# Reading a nanobody interface with RNA-binding protein 28

The target is the RRM domain of human RNA-binding protein 28: KTVFIRNLSFDSEEEELGELLQQFGELKYVRIVLHPDTEHSKGCAFAQFMTQEAAQKCLLAASPENEAGGLKLDGRQLKVDLAVT

The starting binder is a 125-residue nanobody: QVQLQESGGGLVQPGGSLRLSCAASGFTRRISVYGWFRQAPGKEREFVAASSKSGRRTNYADSVKGRFTISTDNAKNTVYLQMNSLNSGDTAVYYCAAIDRFIFRTDDEEDYDYWGQGTQVTVSS

The site spans a target helix bearing Glu14, Glu15, Gly18, Glu19 and Gln22, a strand from Lys28 to Ile32, and loop residues including Leu27, Leu34 and Glu39. The binder meets it with all three variable loops, CDR1, CDR2 and CDR3. Numbering is sequential along each chain and follows no antibody scheme.

Every structure here, and every gain, loss or tie, is computed rather than measured. Each mutant is built on the current lead, initially the starting nanobody, and compared with it.

## 1. D100E + R101F

What happens when CDR3 takes D100E + R101F? Predicted affinity is far lower. In the current lead, Asp100 forms a salt bridge and a backbone hydrogen bond with target Arg31, while Arg101 lies against target Tyr29 and Arg31. Glutamate keeps the charge but lengthens the side chain, and phenylalanine replaces a flexible cation with a ring. The mutant cannot be placed reliably, and either mutation could be responsible.

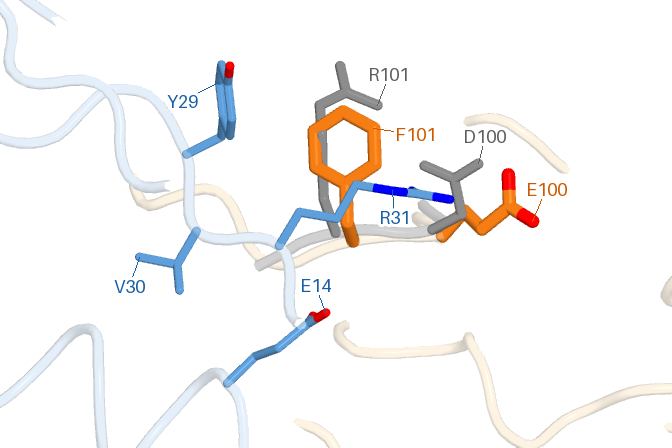
D100E + R101F near target Tyr29 and Arg31, with old side chains in gray, new ones in orange and target residues in blue. Here and below, any dashes link polar atoms that lie close in one sampled model; the discussion ignores those that don't recur across predictions.

## 2. F104V

How does CDR3 respond to a smaller hydrophobic residue, F104V? Predicted binding is much weaker. Phe104 rests on target Gly18, Gln22 and Leu27, where glycine's lack of a side chain leaves room for a ring. No dependable pose emerges with valine, which is probably too short to cover this patch.

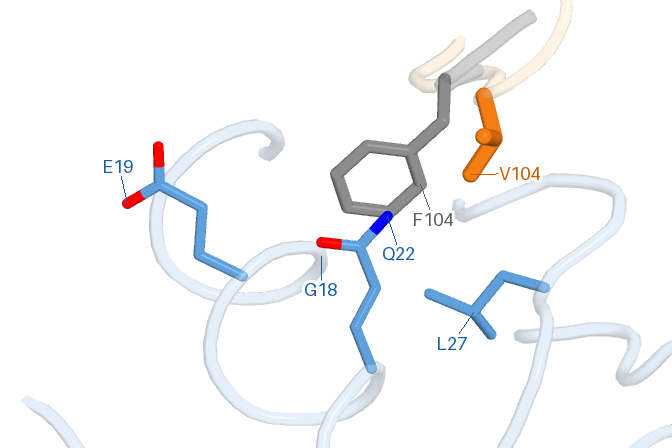
F104V beside target Gly18, Gln22 and Leu27.

## 3. F27Y + R29N

What about F27Y + R29N in CDR1? The mutant ranks lower. Binder Phe27 leans on target Glu39, which tyrosine only grazes. Binder Arg29 lies against target Leu34 and Glu39, whereas asparagine offers just a hydrogen bond to Glu39. Elsewhere, binder Ile103 and Asp111 gain packing and a salt bridge, respectively, with target Lys28. These gains apparently fail to repay the lost CDR1 packing.

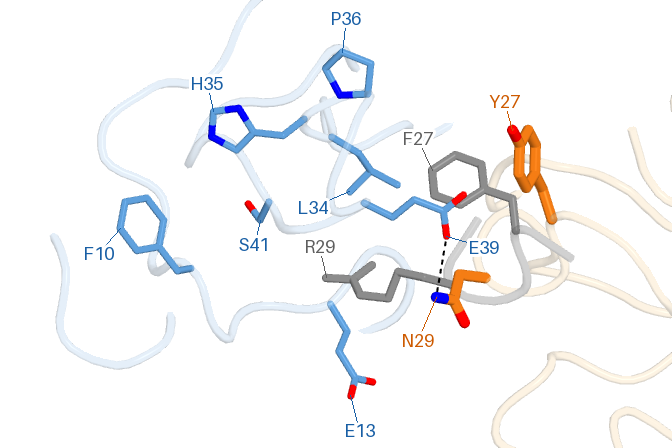
F27Y + R29N near target Leu34 and Glu39.

## 4. R101Y

What does R101Y do in CDR3? It is predicted to diminish binding. Tyrosine sits against target Tyr29 and Arg31, just as arginine does. However, binder Arg29 leaves target Leu34, and binder Arg30 loses its hydrogen bond to the backbone of target Ile32. The cost may therefore arise from a shift in how CDR1 sits.

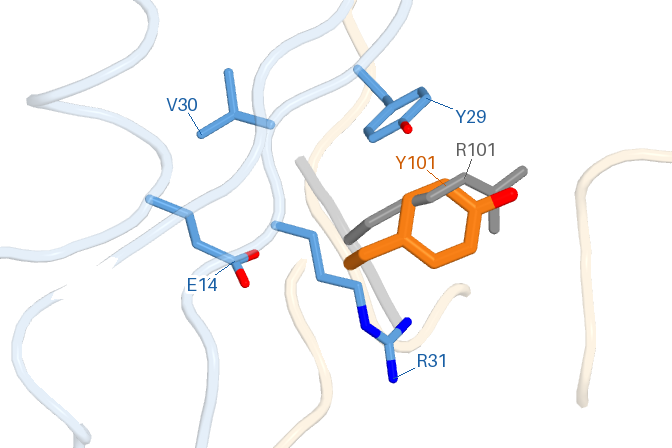
R101Y beside target Tyr29 and Arg31.

## 5. T28K + S52K

How do two lysines fare, T28K + S52K, in CDR1 and CDR2? Predicted affinity falls a long way. Binder Thr28 only brushes target Glu39, while Ser52 hydrogen-bonds to target Glu15. Positive charge looks attractive near glutamates, but lysine is much longer than serine and may not fit. With no trustworthy pose, the two effects cannot be separated here.

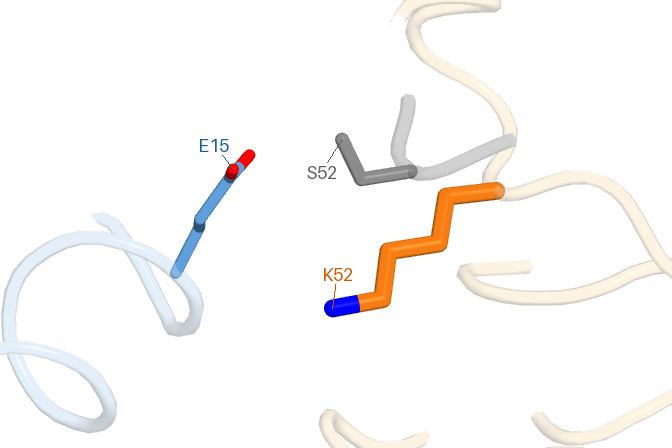
The S52K mutation of this pair, beside target Glu15.

## 6. S32R

What follows from S32R in CDR1? The mutant is far inferior by the score. Binder Ser32 hydrogen-bonds to target Glu14. Arginine could in principle form a salt bridge, yet no convincing complex is modelled. Crowding is a plausible cause, especially as binder Arg30 already pairs with that glutamate.

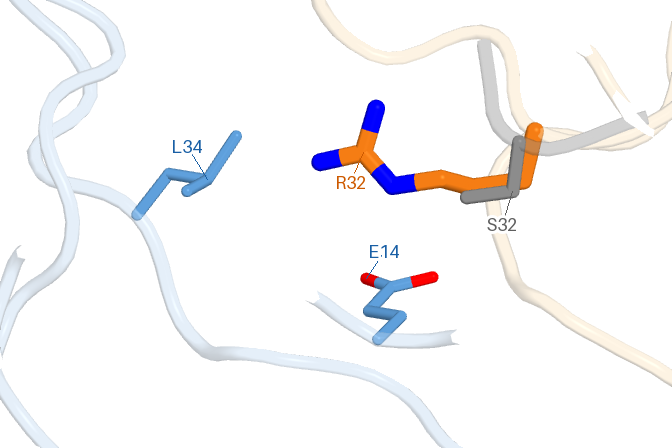
S32R near target Glu14 and Leu34.

## 7. F102D + F104L

What if both CDR3 phenylalanines change, as F102D + F104L? Predicted binding is far weaker, and the pose becomes uncertain. Phe102 lies on target Glu14 and Glu15, and its backbone hydrogen-bonds to Glu14 and to the backbone of target Val30. Aspartate would bring negative charge to that acidic surface. Leucine also removes the ring covering target Gly18, Gln22 and Leu27, so both mutations are suspects.

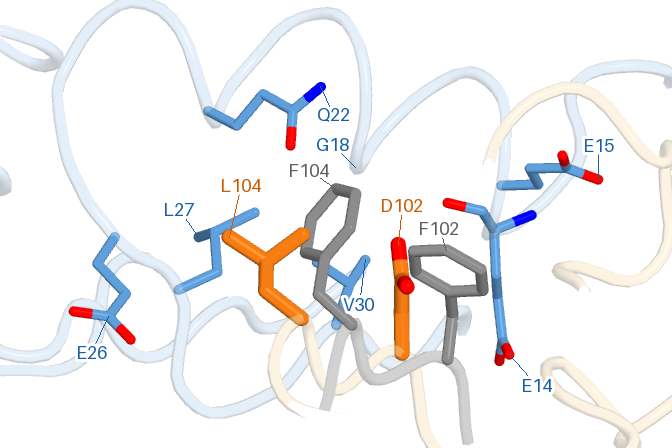
F102D + F104L near target Glu14, Glu15, Gly18, Gln22, Leu27 and Val30.

## 8. S54V + D100E

Where does S54V + D100E, in CDR2 and CDR3, stand? It ranks much lower. Valine lacks the hydroxyl that lets Ser54 hydrogen-bond to target Glu15, and glutamate may upset the geometry of Asp100's salt bridge to target Arg31. No reliable pose is available to check either idea. D100E has now appeared in two sharply weaker predictions, though never alone.

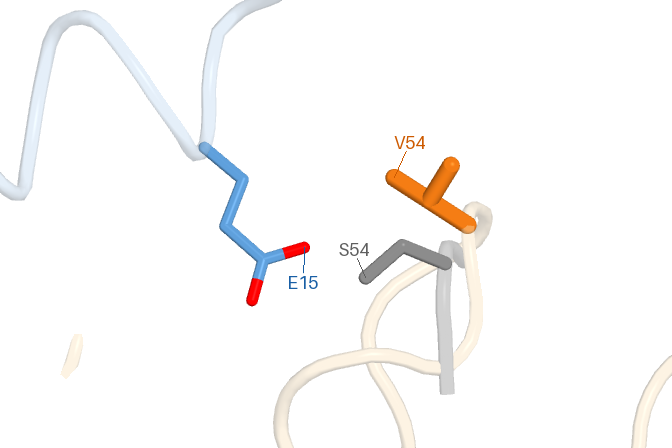
The S54V mutation of this pair, beside target Glu15.

## 9. T28K

What does T28K do by itself? Predicted affinity is lower. Like threonine, lysine only skims target Glu39. Its binder neighbours lose contacts, Phe27 with target Glu39 and Arg29 with target Leu34 and Glu39, while binder Arg101 comes close to the similarly charged target Arg31. The drop is smaller than for T28K + S52K, suggesting that S52K adds a cost of its own.

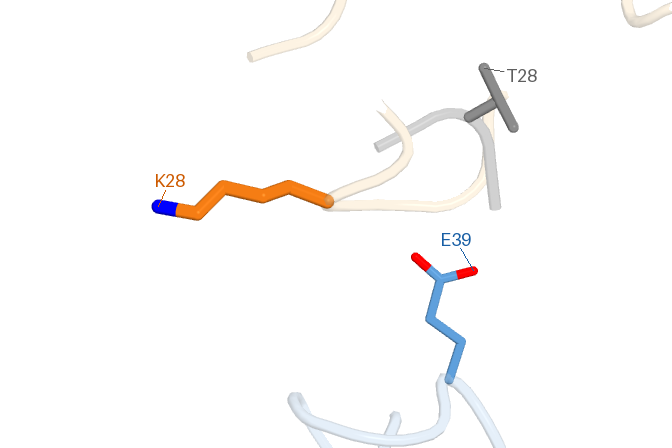
T28K near target Glu39, with the old binder superimposed on the new pose.

## 10. S52N

How is a polar swap in CDR2, S52N, received? It is predicted to diminish binding greatly. Asparagine can donate hydrogen bonds, but the model finds no secure placement for this mutant. Serine's bond to target Glu15 probably depends on the exact reach of its short hydroxyl side chain.

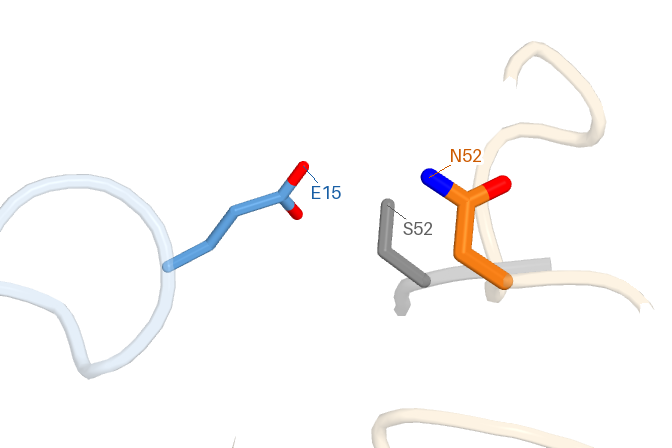
S52N beside target Glu15.

## 11. Y34W + D113N

What comes of Y34W + D113N, in CDR1 and CDR3? Predicted affinity is higher, and this mutant becomes the current lead. Neither binder position contacts the target steadily, before or after, so the contacts do not explain the gain. A larger ring might support the loops, or removing a negative charge might suit an acidic site, but neither mutation is tested alone.

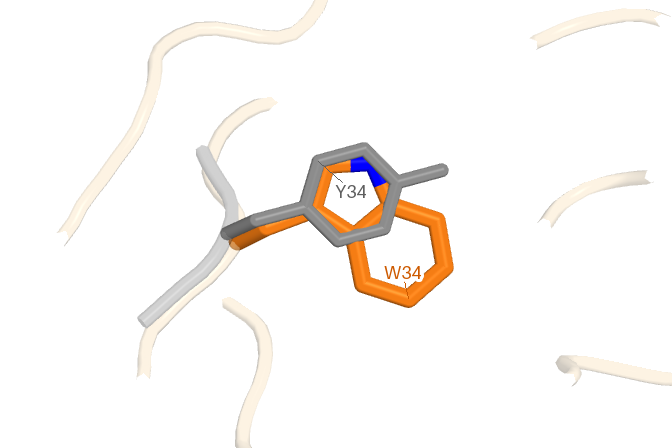
Y34W, with no target residue near enough to be drawn.

## 12. F27E

What is the effect of F27E in CDR1? Predicted binding is weaker. In the current lead, Phe27 rests on target Leu34 and Glu39. Glutamate gives up that packing and puts a negative charge near Glu39, which likely repels it. Binder Arg29 also loses its contact with target Leu34 and a backbone hydrogen bond to Glu39, and binder Arg30 loses its salt bridge to target Glu14.

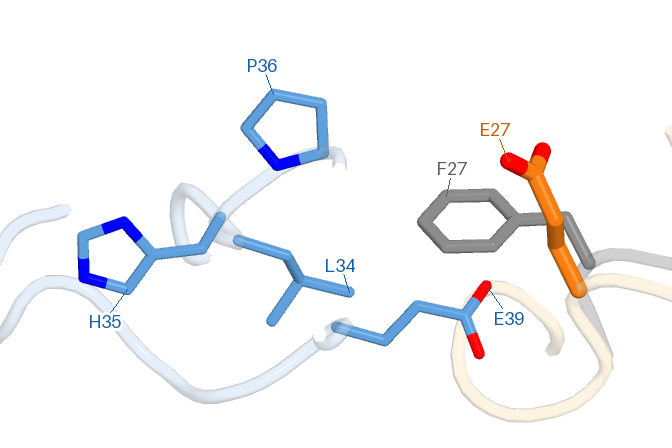
F27E near target Leu34 and Glu39.

## 13. S52N

How does S52N behave now that Y34W + D113N is present? Once more it ranks far lower. Ser52 still hydrogen-bonds to target Glu15 in the current lead, and asparagine again yields no credible pose. Two matching results strengthen the inference that the problem is local.

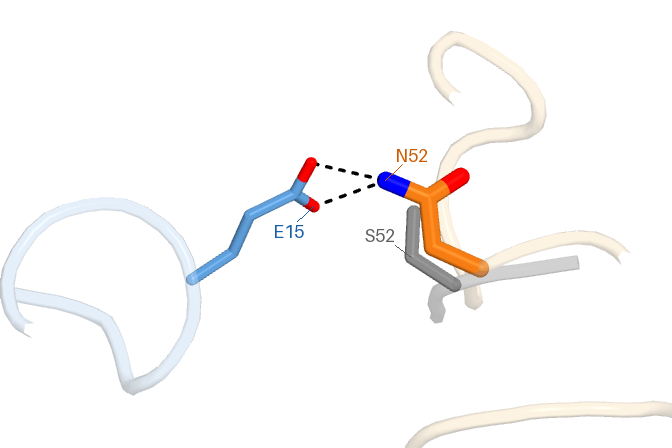
S52N in the updated binder, beside target Glu15.

## 14. I103M

What does I103M bring to CDR3? It is predicted to boost binding, and it joins the current lead. Isoleucine contacts target Tyr29, while methionine keeps that contact and also reaches target Lys28. A longer, unbranched side chain seems well suited to lying across both the aromatic ring and the lysine's hydrocarbon stem.

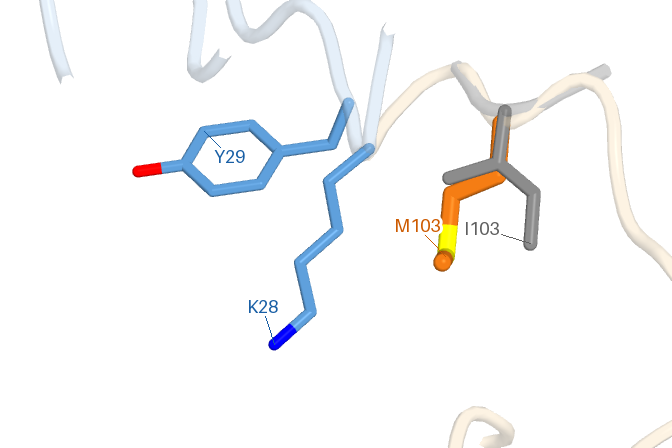
I103M beside target Lys28 and Tyr29.

## 15. R30Y

How does R30Y in CDR1 compare? It is inferior by the score. Binder Arg30 forms a salt bridge with target Glu14, hydrogen-bonds to the backbone of target Ile32, and lies against target Arg31 and Leu34. Tyrosine keeps only the Leu34 contact, although binder Arg29 gains a hydrogen bond to the backbone of target Glu39. Arginine's polar bonds appear to outweigh the cost of sitting near the positive Arg31.

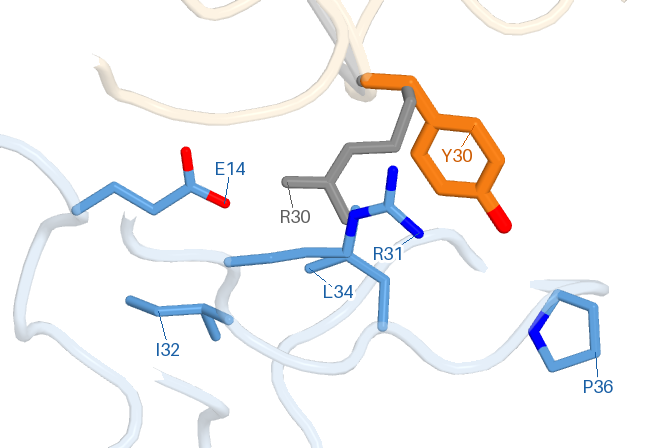
R30Y near target Glu14, Arg31, Ile32 and Leu34.

## 16. T28A + M103L

What happens with T28A + M103L, in CDR1 and CDR3? Predicted affinity is lower. Alanine drops threonine's faint contact with target Glu39, while binder Phe27 gains one with target Leu34. Leucine keeps target Tyr29 but no longer reaches target Lys28. That fits the idea that methionine's length matters, though T28A may contribute too.

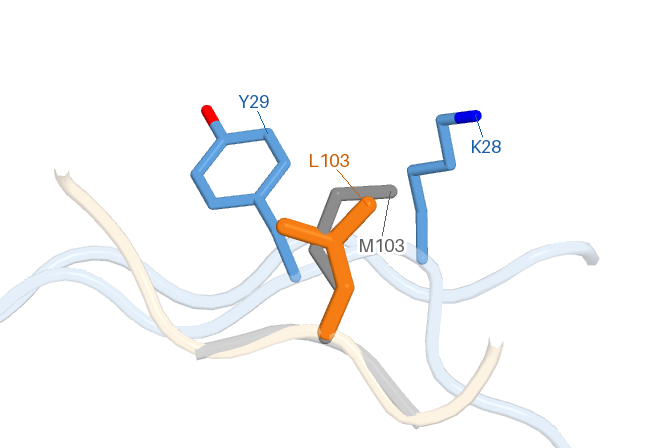
The M103L mutation of this pair, beside target Lys28 and Tyr29.

## 17. F27Y + F104M

And F27Y + F104M, again in CDR1 and CDR3? Predicted binding is much weaker. Tyrosine preserves Phe27's contact with target Glu39. Methionine keeps Phe104's contacts with target Gln22 and Leu27 but misses Gly18. Binder Arg56, Arg57 and Met103 lose packing against target Glu15, Glu19 and Tyr29, respectively, although Arg57 gains a hydrogen bond to target Gln22. Given the F104V result, losing the ring is the likelier cause, but this pair cannot prove it.

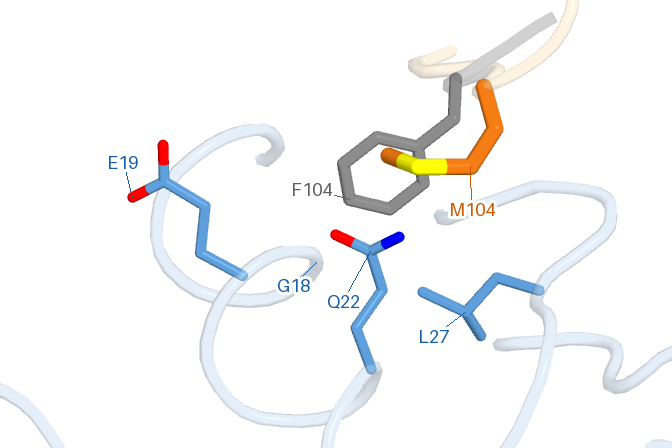
The F104M mutation of this pair, near target Gly18, Gln22 and Leu27.

## 18. S52H

What does histidine do in CDR2, as S52H? The mutant ranks lower. Serine's hydrogen bond to target Glu15 gives way to a glancing contact, and binder Arg56 loses its packing on that glutamate. Histidine costs less than the smaller asparagine, so bulk alone cannot explain this position. Serine's particular bonding geometry probably matters.

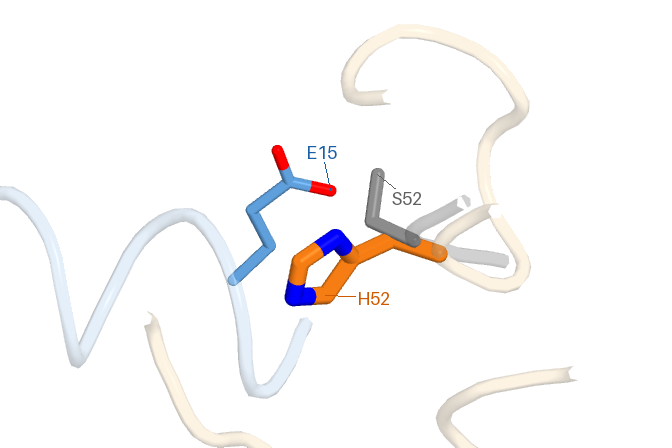
S52H beside target Glu15.

## What this target wants

The best design overall carries Y34W + I103M + D113N: QVQLQESGGGLVQPGGSLRLSCAASGFTRRISVWGWFRQAPGKEREFVAASSKSGRRTNYADSVKGRFTISTDNAKNTVYLQMNSLNSGDTAVYYCAAIDRFMFRTDDEEDYNYWGQGTQVTVSS

Its predicted affinity is far higher than that of the starting nanobody, and its modelled interface is moderately confident.

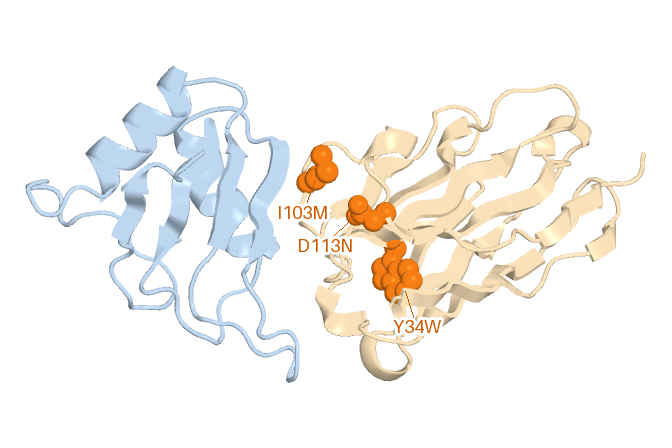
The final complex, with the target in pale blue, the binder in pale orange and side chains differing from the start as orange spheres.

In CDR3, the predictions favor Phe104 over target Gly18, Gln22 and Leu27, and a long, flexible Met103 across target Lys28 and Tyr29. Arg101 is preferred to tyrosine beside target Tyr29 and Arg31. Asp100, paired with target Arg31, and Phe102, against the target helix, also look worth keeping, though they are only changed alongside other residues.

At the acidic helix, the predictions favor small hydroxyl side chains, with binder Ser32 bonding to target Glu14 and Ser52 to target Glu15. Ser54 probably plays a similar part. Positive charge comes from binder Arg30 at Glu14 and from Arg56 and Arg57 at Glu15 and Glu19, the latter two never being mutated. Binder Phe27 and Arg29 cover the target loop around Leu34 and Glu39, and Trp34 and Asn113 are favored as a pair without steady target contact.

The predictions argue against enlarging the contacting serines, giving up the ring at binder position 104, or placing an acid beside target Glu39. They also warn against adding positive charge merely because a glutamate is nearby, since the side chain must fit without disturbing its neighbours.